Mutations in a helical minibinder against a bacterial HEAT repeat domain-containing protein

The site on this bacterial HEAT repeat domain-containing protein poses a problem of mixed chemistry. Its helices display acidic side chains among aromatic and aliphatic ones, and a binder has to cover such a surface while compensating for the water that it strips from charged groups.

Target sequence: MKYLNQIELARHHWAELREASGIADNIPSAILELLKSSRPDEAENAYWKIENHVVVQGQLFESAEYVVPVLLTSLLQKQQKWVKISILELLFQIVSGEPHEEEISKGNRDLGERCREKAREGLWILYQEMMFGERYAAKDVLEVIEKDPHRLSSILMAFDS

Starting sequence of the 68-residue minibinder: RRDRLEEALEELKAEVRERVDDEEAAFVVSMIEQHEDQYRRYAGDDRSDDADERLRDRLVSFAQDFID

This is the structural model for those sequences.
């Protein structure tokens, strides 16, 4: 059986996308390594093969936009805690980022906003994580991407009551 | 200034080691250390109290799902 995140990963020609060191042809294998990790140190290893390439200290590269839907659809499956935390932290770094100077020079000035728009496509996945999963990591992402702050606060208040 | 960030993160790591199971604690501590290392490599002379505080706050939040 195929999973939605694997289908989403396969939809793109990653060798045509940019990342910090060149082309993004190694990003799919890094994501799969993270998702298949059976130990926390394996997840950490894979995490840095993704972050250090798509969002370097808040500086986004083209491929970051394509990583977002893969991460969101990965939350639809059962994941170990350290995998979920790594996914949510990658999402946070990407949605909080702004395009690297190289991306701006190529006309990609709206890359950060596109990443946030892509993350909003999974808004209810993130709310489910905040309510039933990794609360603080999911809340941090929602605080960046949620355009309706009253909705966020209302859901938090209703759940905690 | 750098000492303040280091002190805060050492306190956080100590709390994680005390309250979180060993395997998860090792993960959280290692991720905190790697995030700090990456920050220091990139920040160089551009460090500020605000940027240090943002990193500290991020790493506290990162650890929170494991502590709770």
């Amino acid at each position: 059986m195929k999973y939605l995140n694997q289908i989403e990963l396969a939809r793109h020609h990653w060798a045509e996308l940019r990342e910090a060191s060149g082309i993004a042809d190694n990003i799919p294998s890094a994501i799969l390594e993270l998702l298949k990790s059976s130990r926390p140190d394996e997840a950490e290893n894979a995490y840095w093969k993704i972050e250090n390439h798509v969002v370097v200290q808040g500086q986004l590269f083209e491929s970051a936009e394509y990583v977002v839907p893969v991460l969101l659809t990965s939350l639809l499956q059962k994941q170990q805690k350290w995998v979920k935390i790594s996914i949510l932290e990658l999402l946070f770094q990407i949605v909080s980022g702004e395009p690297h100077e190289e991306e701006i020079s190529k006309g990609n000035r709206d890359l950060g906003e596109r990443c946030r728009e892509k993350a909003r496509e999974g808004l209810w996945i993130l709310y489910q994580e905040m309510m039933f999963g990794e609360r603080y990591a999911a809340k941090d992402v929602l605080e960046v991407i949620e355009k309706d702050p009253h909705r966020l606060s209302s859901i938090l208040m209703a759940f905690d009551s | 200034r750098r000492d303040r960030l280091e002190e805060a993160l050492e306190e956080l790591k100590a709390e994680v080691r005390e309250r979180v199971d060993d395997e998860e604690a090792a993960f959280v501590v290692s991720m905190i250390e790697q995030h700090e290392d990456q920050y220091r490599r990139y920040a160089g002379d551009d460090r500020s109290d605000d940027a240090d505080e943002r990193l500290r706050d991020r790493l506290v939040s990162f650890a929170q799902d494991f502590i709770d």

All structures and all changes in binding described here are computed, and none has been checked by experiment. Every mutation is in the binder, and each mutant is made from, and compared with, the parent sequence, meaning the best design up to that point.

Q34E+Y39H is predicted to weaken binding, so the starting design remains the parent sequence. Both positions lie in helix 2 of the binder. Residue 34 rests against target W48 as either glutamine or glutamate, and residue 39 only grazes target Q57 in either form, but binder H35 loses its contact with target Y47. An added negative charge may be unwelcome on this acidic surface, although the two mutations cannot be judged separately.

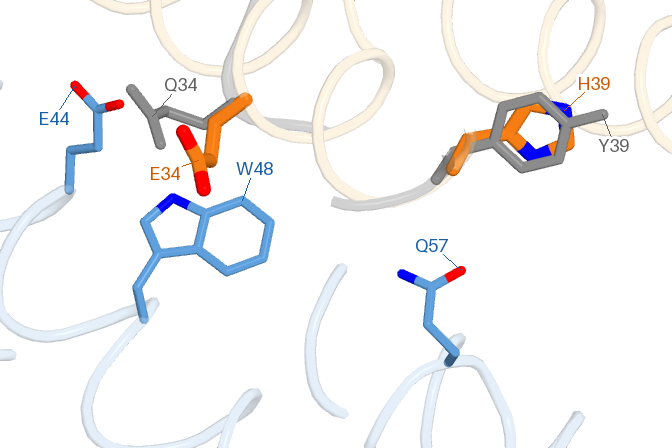
Q34E+Y39H with target E44, W48 and Q57, showing old side chains in gray, new ones in orange and target residues in blue. Throughout, dashed lines are the polar contacts of just the one model drawn; a bond that most other predictions lack is treated as absent in the text.

R58H, in helix 3, is predicted to strengthen binding. The arginine forms salt bridges with target E89 and D140 and lies against F92 and D140. The histidine hydrogen-bonds to the same carboxylates and sits against E89 and F92. A plausible reading is that a compact ring satisfies these acids with less loss of flexibility than a long arginine, so that a salt bridge need not be the better choice. R58H is carried forward.

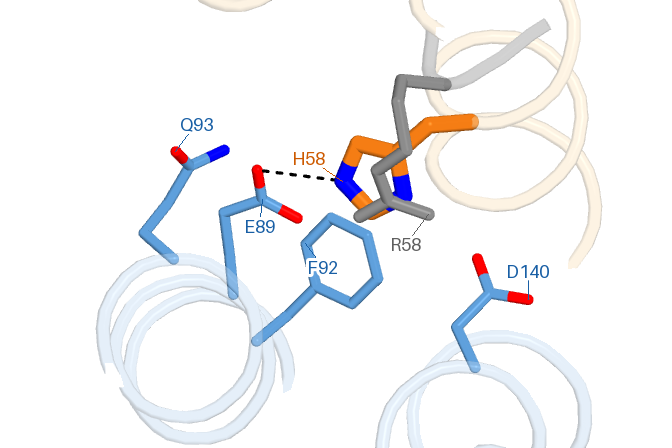
R58H with target E89, F92, Q93 and D140.

With F27K+F66H, predicted binding is far weaker, and the pair is discarded. In the parent sequence, F27 of helix 2 nestles among target P40, E44 and W82, while F66 of helix 3 covers target K81 and I85. The mutant cannot be placed reliably on the target, so its contacts are unknown. Exchanging hydrophobic rings for charged or polar groups probably removes important nonpolar contact, but the share of each mutation is unresolved.

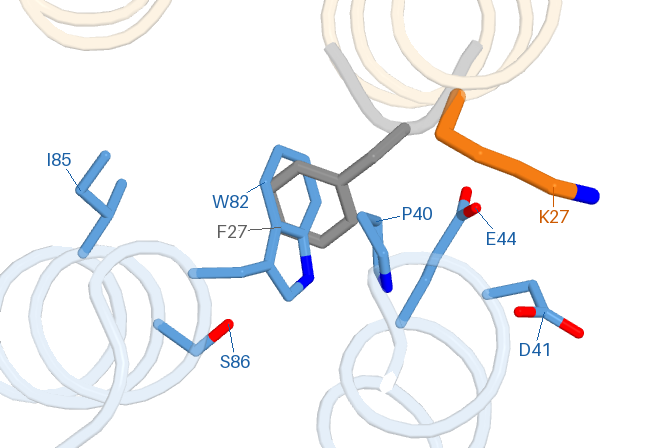
F27K with target P40, D41, E44, W82, I85 and S86.

F62V+D65S, in helix 3, leaves predicted binding about the same and is not kept. Valine scarcely reaches target I85 and E89, against which F62 rests. Serine retains the backbone hydrogen bond of D65 with target K81 and its contact with I85. It gives up hydrogen bonds to the target backbone at R135, Y136 and A137, but also removes a negative charge from beside target E134. Contacts along binder helix 2 shift as well, so losses and gains may cancel.

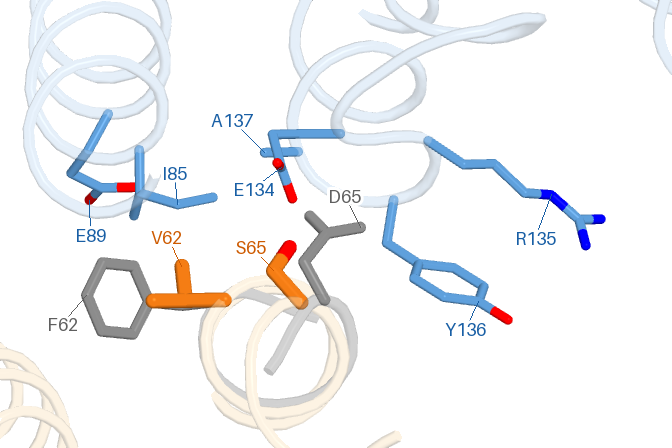
F62V+D65S with target I85, E89, E134, R135, Y136 and A137.

M31Y is predicted to weaken binding greatly, and methionine stays. In the middle of helix 2, M31 fits against target E44, Y47 and W48. Tyrosine leaves E44 and W48 and hydrogen-bonds to target Y47 and E89. Meanwhile binder H35 loses its packing against those same residues, and binder F62 loses contact with E89. The rigid ring seems to disturb its neighbors at a cost that the new hydrogen bonds do not repay.

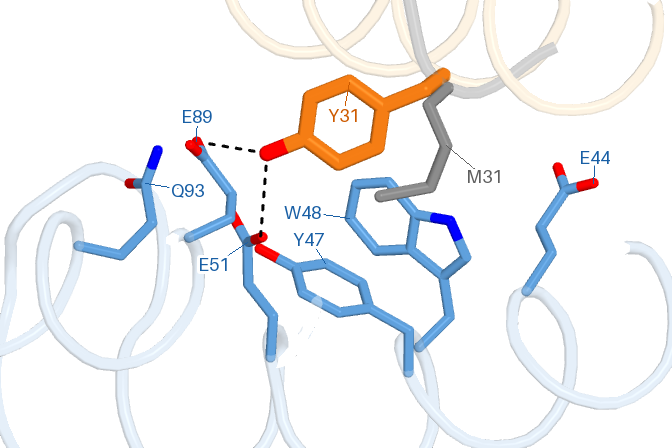
M31Y with target E44, Y47, W48, E51, E89 and Q93.

Q64V, late in helix 3, gives weaker predicted binding and is set aside. Both side chains touch target Y136. Elsewhere, binder H35 gains a hydrogen bond to target E51 and binder S61 gains contact with Y136, while binder M31 and Y42 lose contact with target E44 and V56, respectively. These mixed changes offer no clear explanation, though the poor helix-forming tendency of valine may contribute.

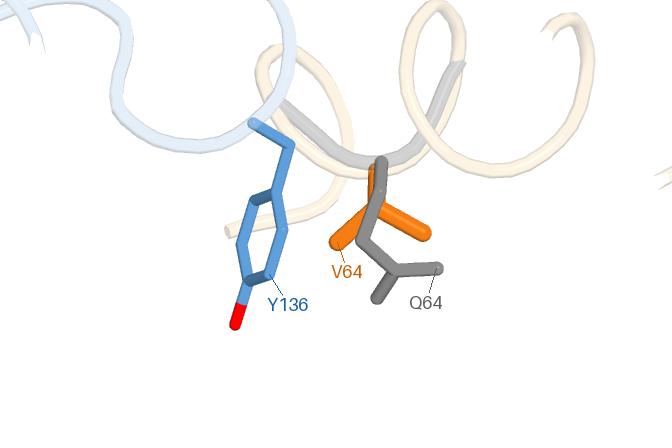
Q64V beside target Y136.

E24G+Q64H is predicted to weaken binding and is not adopted. Histidine preserves the contact of Q64 with target Y136. In helix 2, E24 brushes target K81 and W82, whereas glycine makes no lasting contact, and the adjacent binder E23 loses its salt bridge to target R39. Glycine may loosen the helix, but a cost from the histidine cannot be excluded.

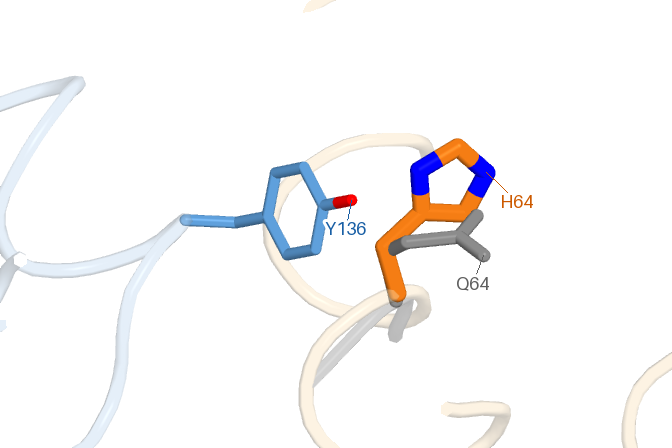
Q64H beside target Y136.

For F66W, the prediction is essentially no change in binding, and F66 stays. Tryptophan keeps the contacts with target K81 and I85 and extends to W82. Binder Q38 gains a hydrogen bond to target Q57, while binder Y42 parts from target V56. The end of helix 3 appears to have room for a larger aromatic ring without profiting from it.

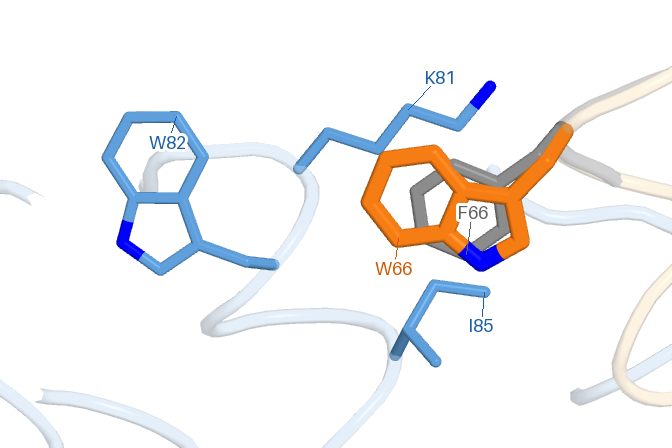
F66W with target K81, W82 and I85.

H35K+Y42A, in helix 2, is predicted to strengthen binding. H35 lies against target Y47, W48 and E89. Lysine still touches W48 and E89, hydrogen-bonds to Y47 and forms salt bridges with target E51 and E89. Alanine gives up the packing of Y42 against target V56 and Q57, retaining only a faint contact with Q57, and binder Q38 loses a hydrogen bond to target N52. A positive charge between the acids is an appealing explanation, although neither mutation is tested alone. Both join R58H in the parent sequence.

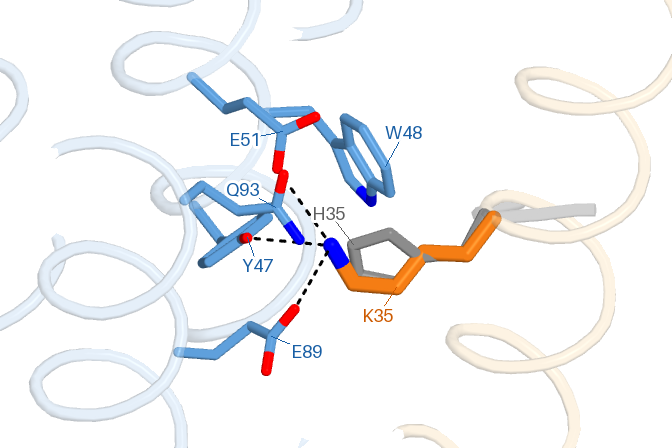
H35K with target Y47, W48, E51, E89 and Q93.

K35Q+R41Q weakens predicted binding and is dropped. Glutamine at position 35 stays against target W48 and hydrogen-bonds to Y47, E51 and E89, but being neutral it cannot reproduce the salt bridges of lysine. Farther along helix 2, Q41 hydrogen-bonds to target Q57, which R41 only skims, and binder Q38 regains its bond to target N52. These added hydrogen bonds apparently fail to make up for the lost charge pairing.

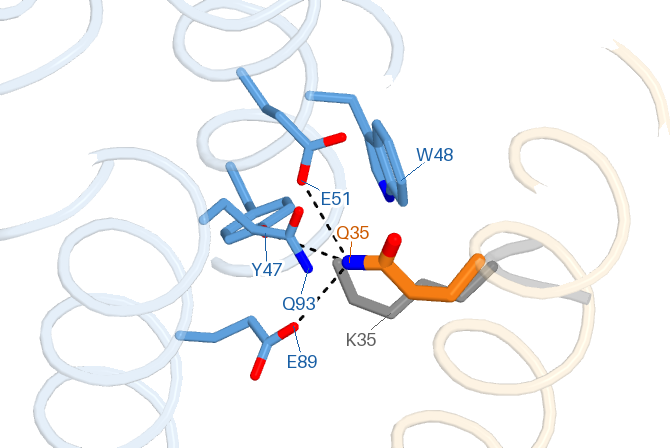
K35Q with target Y47, W48, E51, E89 and Q93.

H58T is predicted to weaken binding by a large margin, so histidine is retained. Threonine keeps the contact with target F92 but loses the hydrogen bonds and packing that H58 makes with target E89 and D140. It is probably too short to reach them. Taken with arginine, this suggests that position 58 has to engage these acids, and that histidine does so most favorably of the three residues.

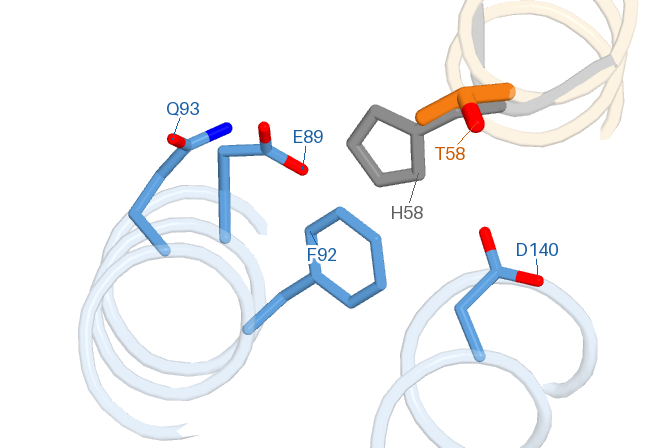
H58T with target E89, F92, Q93 and D140.

R41Q alone has no appreciable effect on predicted binding and is not kept. Here arginine and glutamine alike make only glancing contact with target Q57. Because this mutation is neutral by itself, the setback with K35Q+R41Q most likely comes from replacing K35.

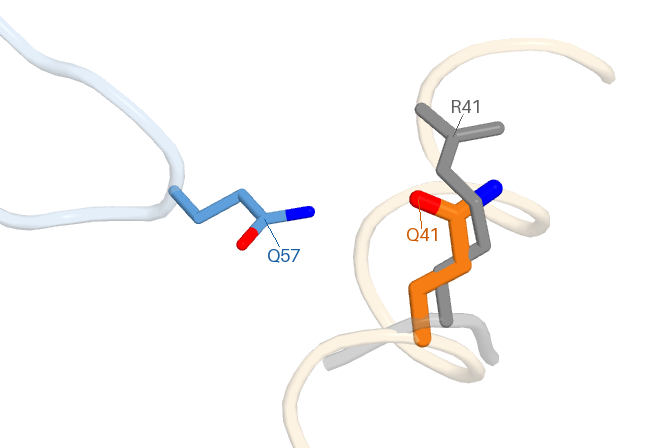
R41Q near target Q57.

With Q34H+R41Q, binding is predicted to hold steady, and the parent sequence stands. Q34 hydrogen-bonds to target E44 and leans on W48, whereas histidine keeps only the W48 contact. Residue 41 stays at the fringe of target Q57, and binder Q38 picks up a hydrogen bond to target N52. The bond from Q34 to E44 thus seems either dispensable or compensated.

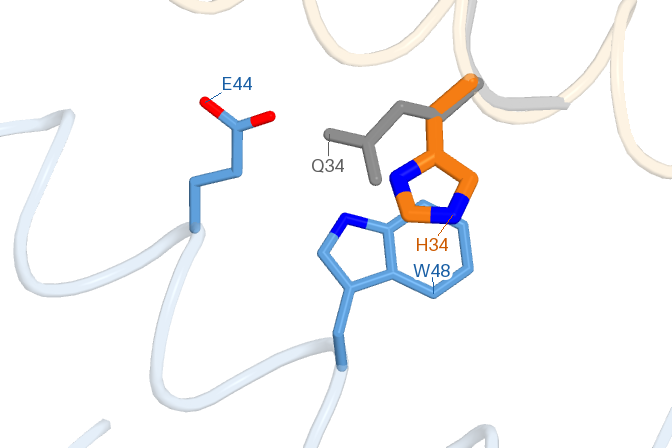
Q34H with target E44 and W48.

R40Y is predicted neither to strengthen nor to weaken binding, and it is not carried forward. Although position 40 belongs to helix 2, neither side chain makes sustained contact with the target, which probably explains why so large a chemical change is tolerated.

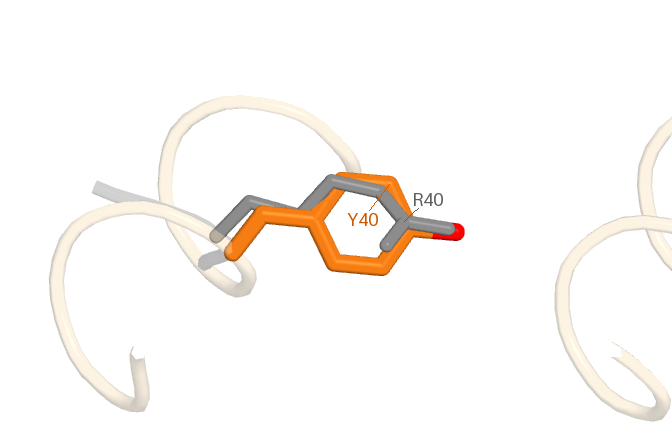
R40Y, with no target residue near enough to be drawn.

E6S leaves predicted binding where it was and is not retained. The position is in helix 1, and neither glutamate nor serine engages the target. Removing a negative charge outside the interface brings no evident benefit here, despite the acidity of the site.

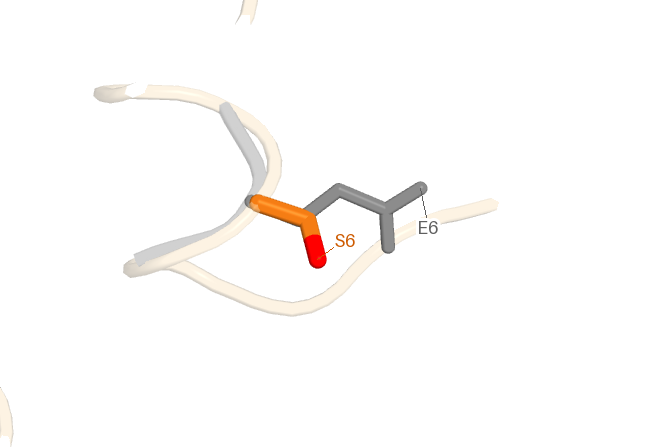
E6S, with no target residue within drawing range.

The L55F mutant is predicted to bind about as well as the parent sequence, which is kept. Neither leucine nor phenylalanine at this helix 3 position has a stable contact with the target, so the larger side chain seems to add no useful surface. Binder Q38 gains a hydrogen bond to target N52 without apparent effect.

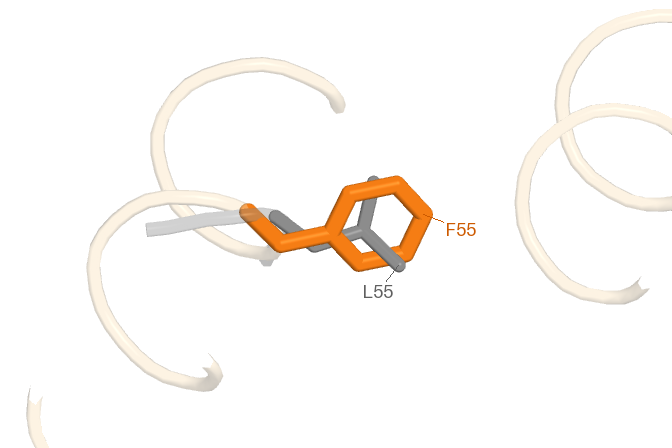
L55F, with no target residue close enough to show.

R19K+Q34H makes little difference to predicted binding and is left out. Position 19, in helix 1, has no consistent target partner as arginine or lysine. H34 again stays on target W48 and forgoes the hydrogen bond to E44, while binder Q38 bonds to target N52.

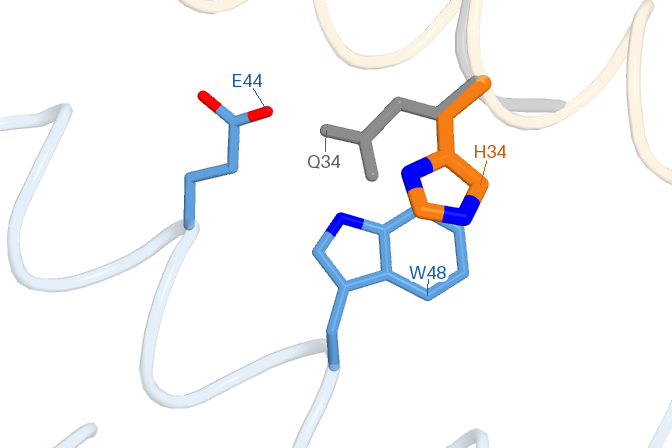
Q34H of the R19K+Q34H mutant, with target E44 and W48.

For Q34H+S48T, predicted binding is much the same, and neither mutation is kept. Binder residue 48 lies in a loop and makes no regular target contact as serine or threonine. Histidine at position 34 holds target W48 and releases E44, and the bond between binder Q38 and target N52 appears. The same result with different partner mutations suggests that Q34H itself is tolerated.

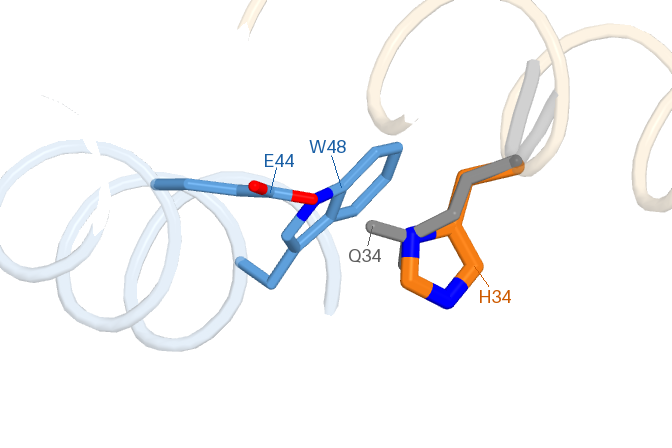
Q34H of the Q34H+S48T mutant, with target E44 and W48.

R41Q+L55F is predicted to leave binding about unchanged, as each mutation does alone, and is not adopted. F55 remains out of steady contact, while Q41 hydrogen-bonds to target Q57 and binder Q38 to target N52. Such peripheral hydrogen bonds may do little more than replace bonds to water.

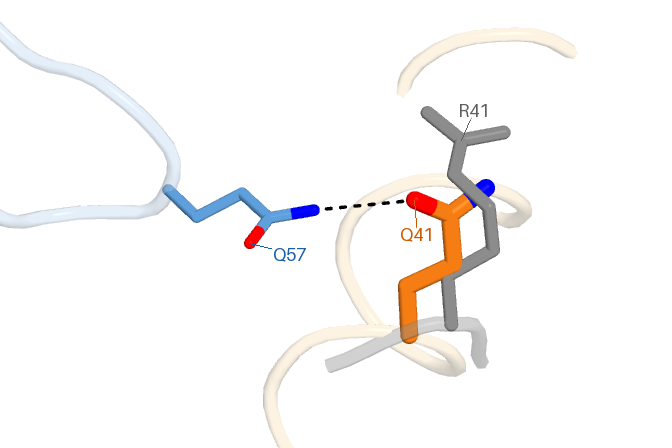
R41Q of the R41Q+L55F mutant, with target Q57.

The best design overall is H35K+Y42A+R58H. It is predicted to bind far more strongly than the starting design, and its interface is modelled with confidence.

Final sequence: RRDRLEEALEELKAEVRERVDDEEAAFVVSMIEQKEDQYRRAAGDDRSDDADERLRDHLVSFAQDFID

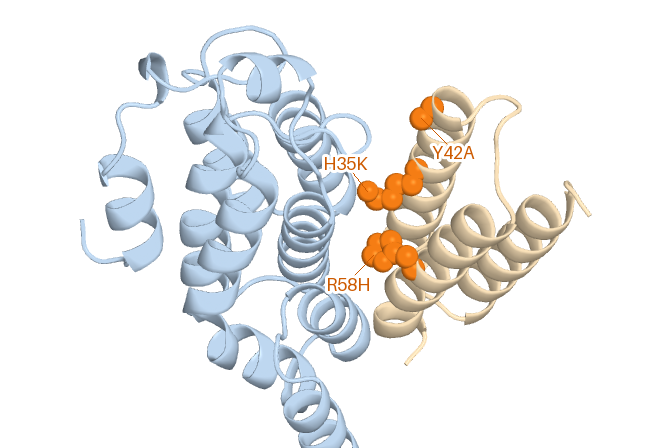
The final complex, with the target in pale blue, the binder in pale orange and the side chains changed by H35K+Y42A+R58H as orange spheres.

The predictions favor a binder whose helices 2 and 3 meet the target's acids with side chains of suitable reach and charge. At binder position 35 they favor lysine, which pairs with target E51 and E89. At position 58 they favor histidine, which hydrogen-bonds to target E89 and D140 while resting on F92. Around these, they favor a flexible, nonpolar methionine at position 31 against target E44, Y47 and W48. Hydrophobic rings are preferred at positions 27 and 66, judged as a pair, over the target patch formed by P40, K81, W82 and I85, with phenylalanine and tryptophan about equal at 66. Glutamine is the best supported choice at position 64, beside target Y136. Binder S30 and S61 add hydrogen bonds to target E44 and D140, respectively, though their importance is untested.

The predictions argue against tyrosine at binder position 31, a short threonine at 58, valine at 64, loss of the charge at 35, and polar replacements at 27 and 66 together. They also disfavor Q34E+Y39H and E24G+Q64H as pairs. Mutations outside the interface and extra hydrogen bonds to target N52 or Q57 bring no predicted gain in binding.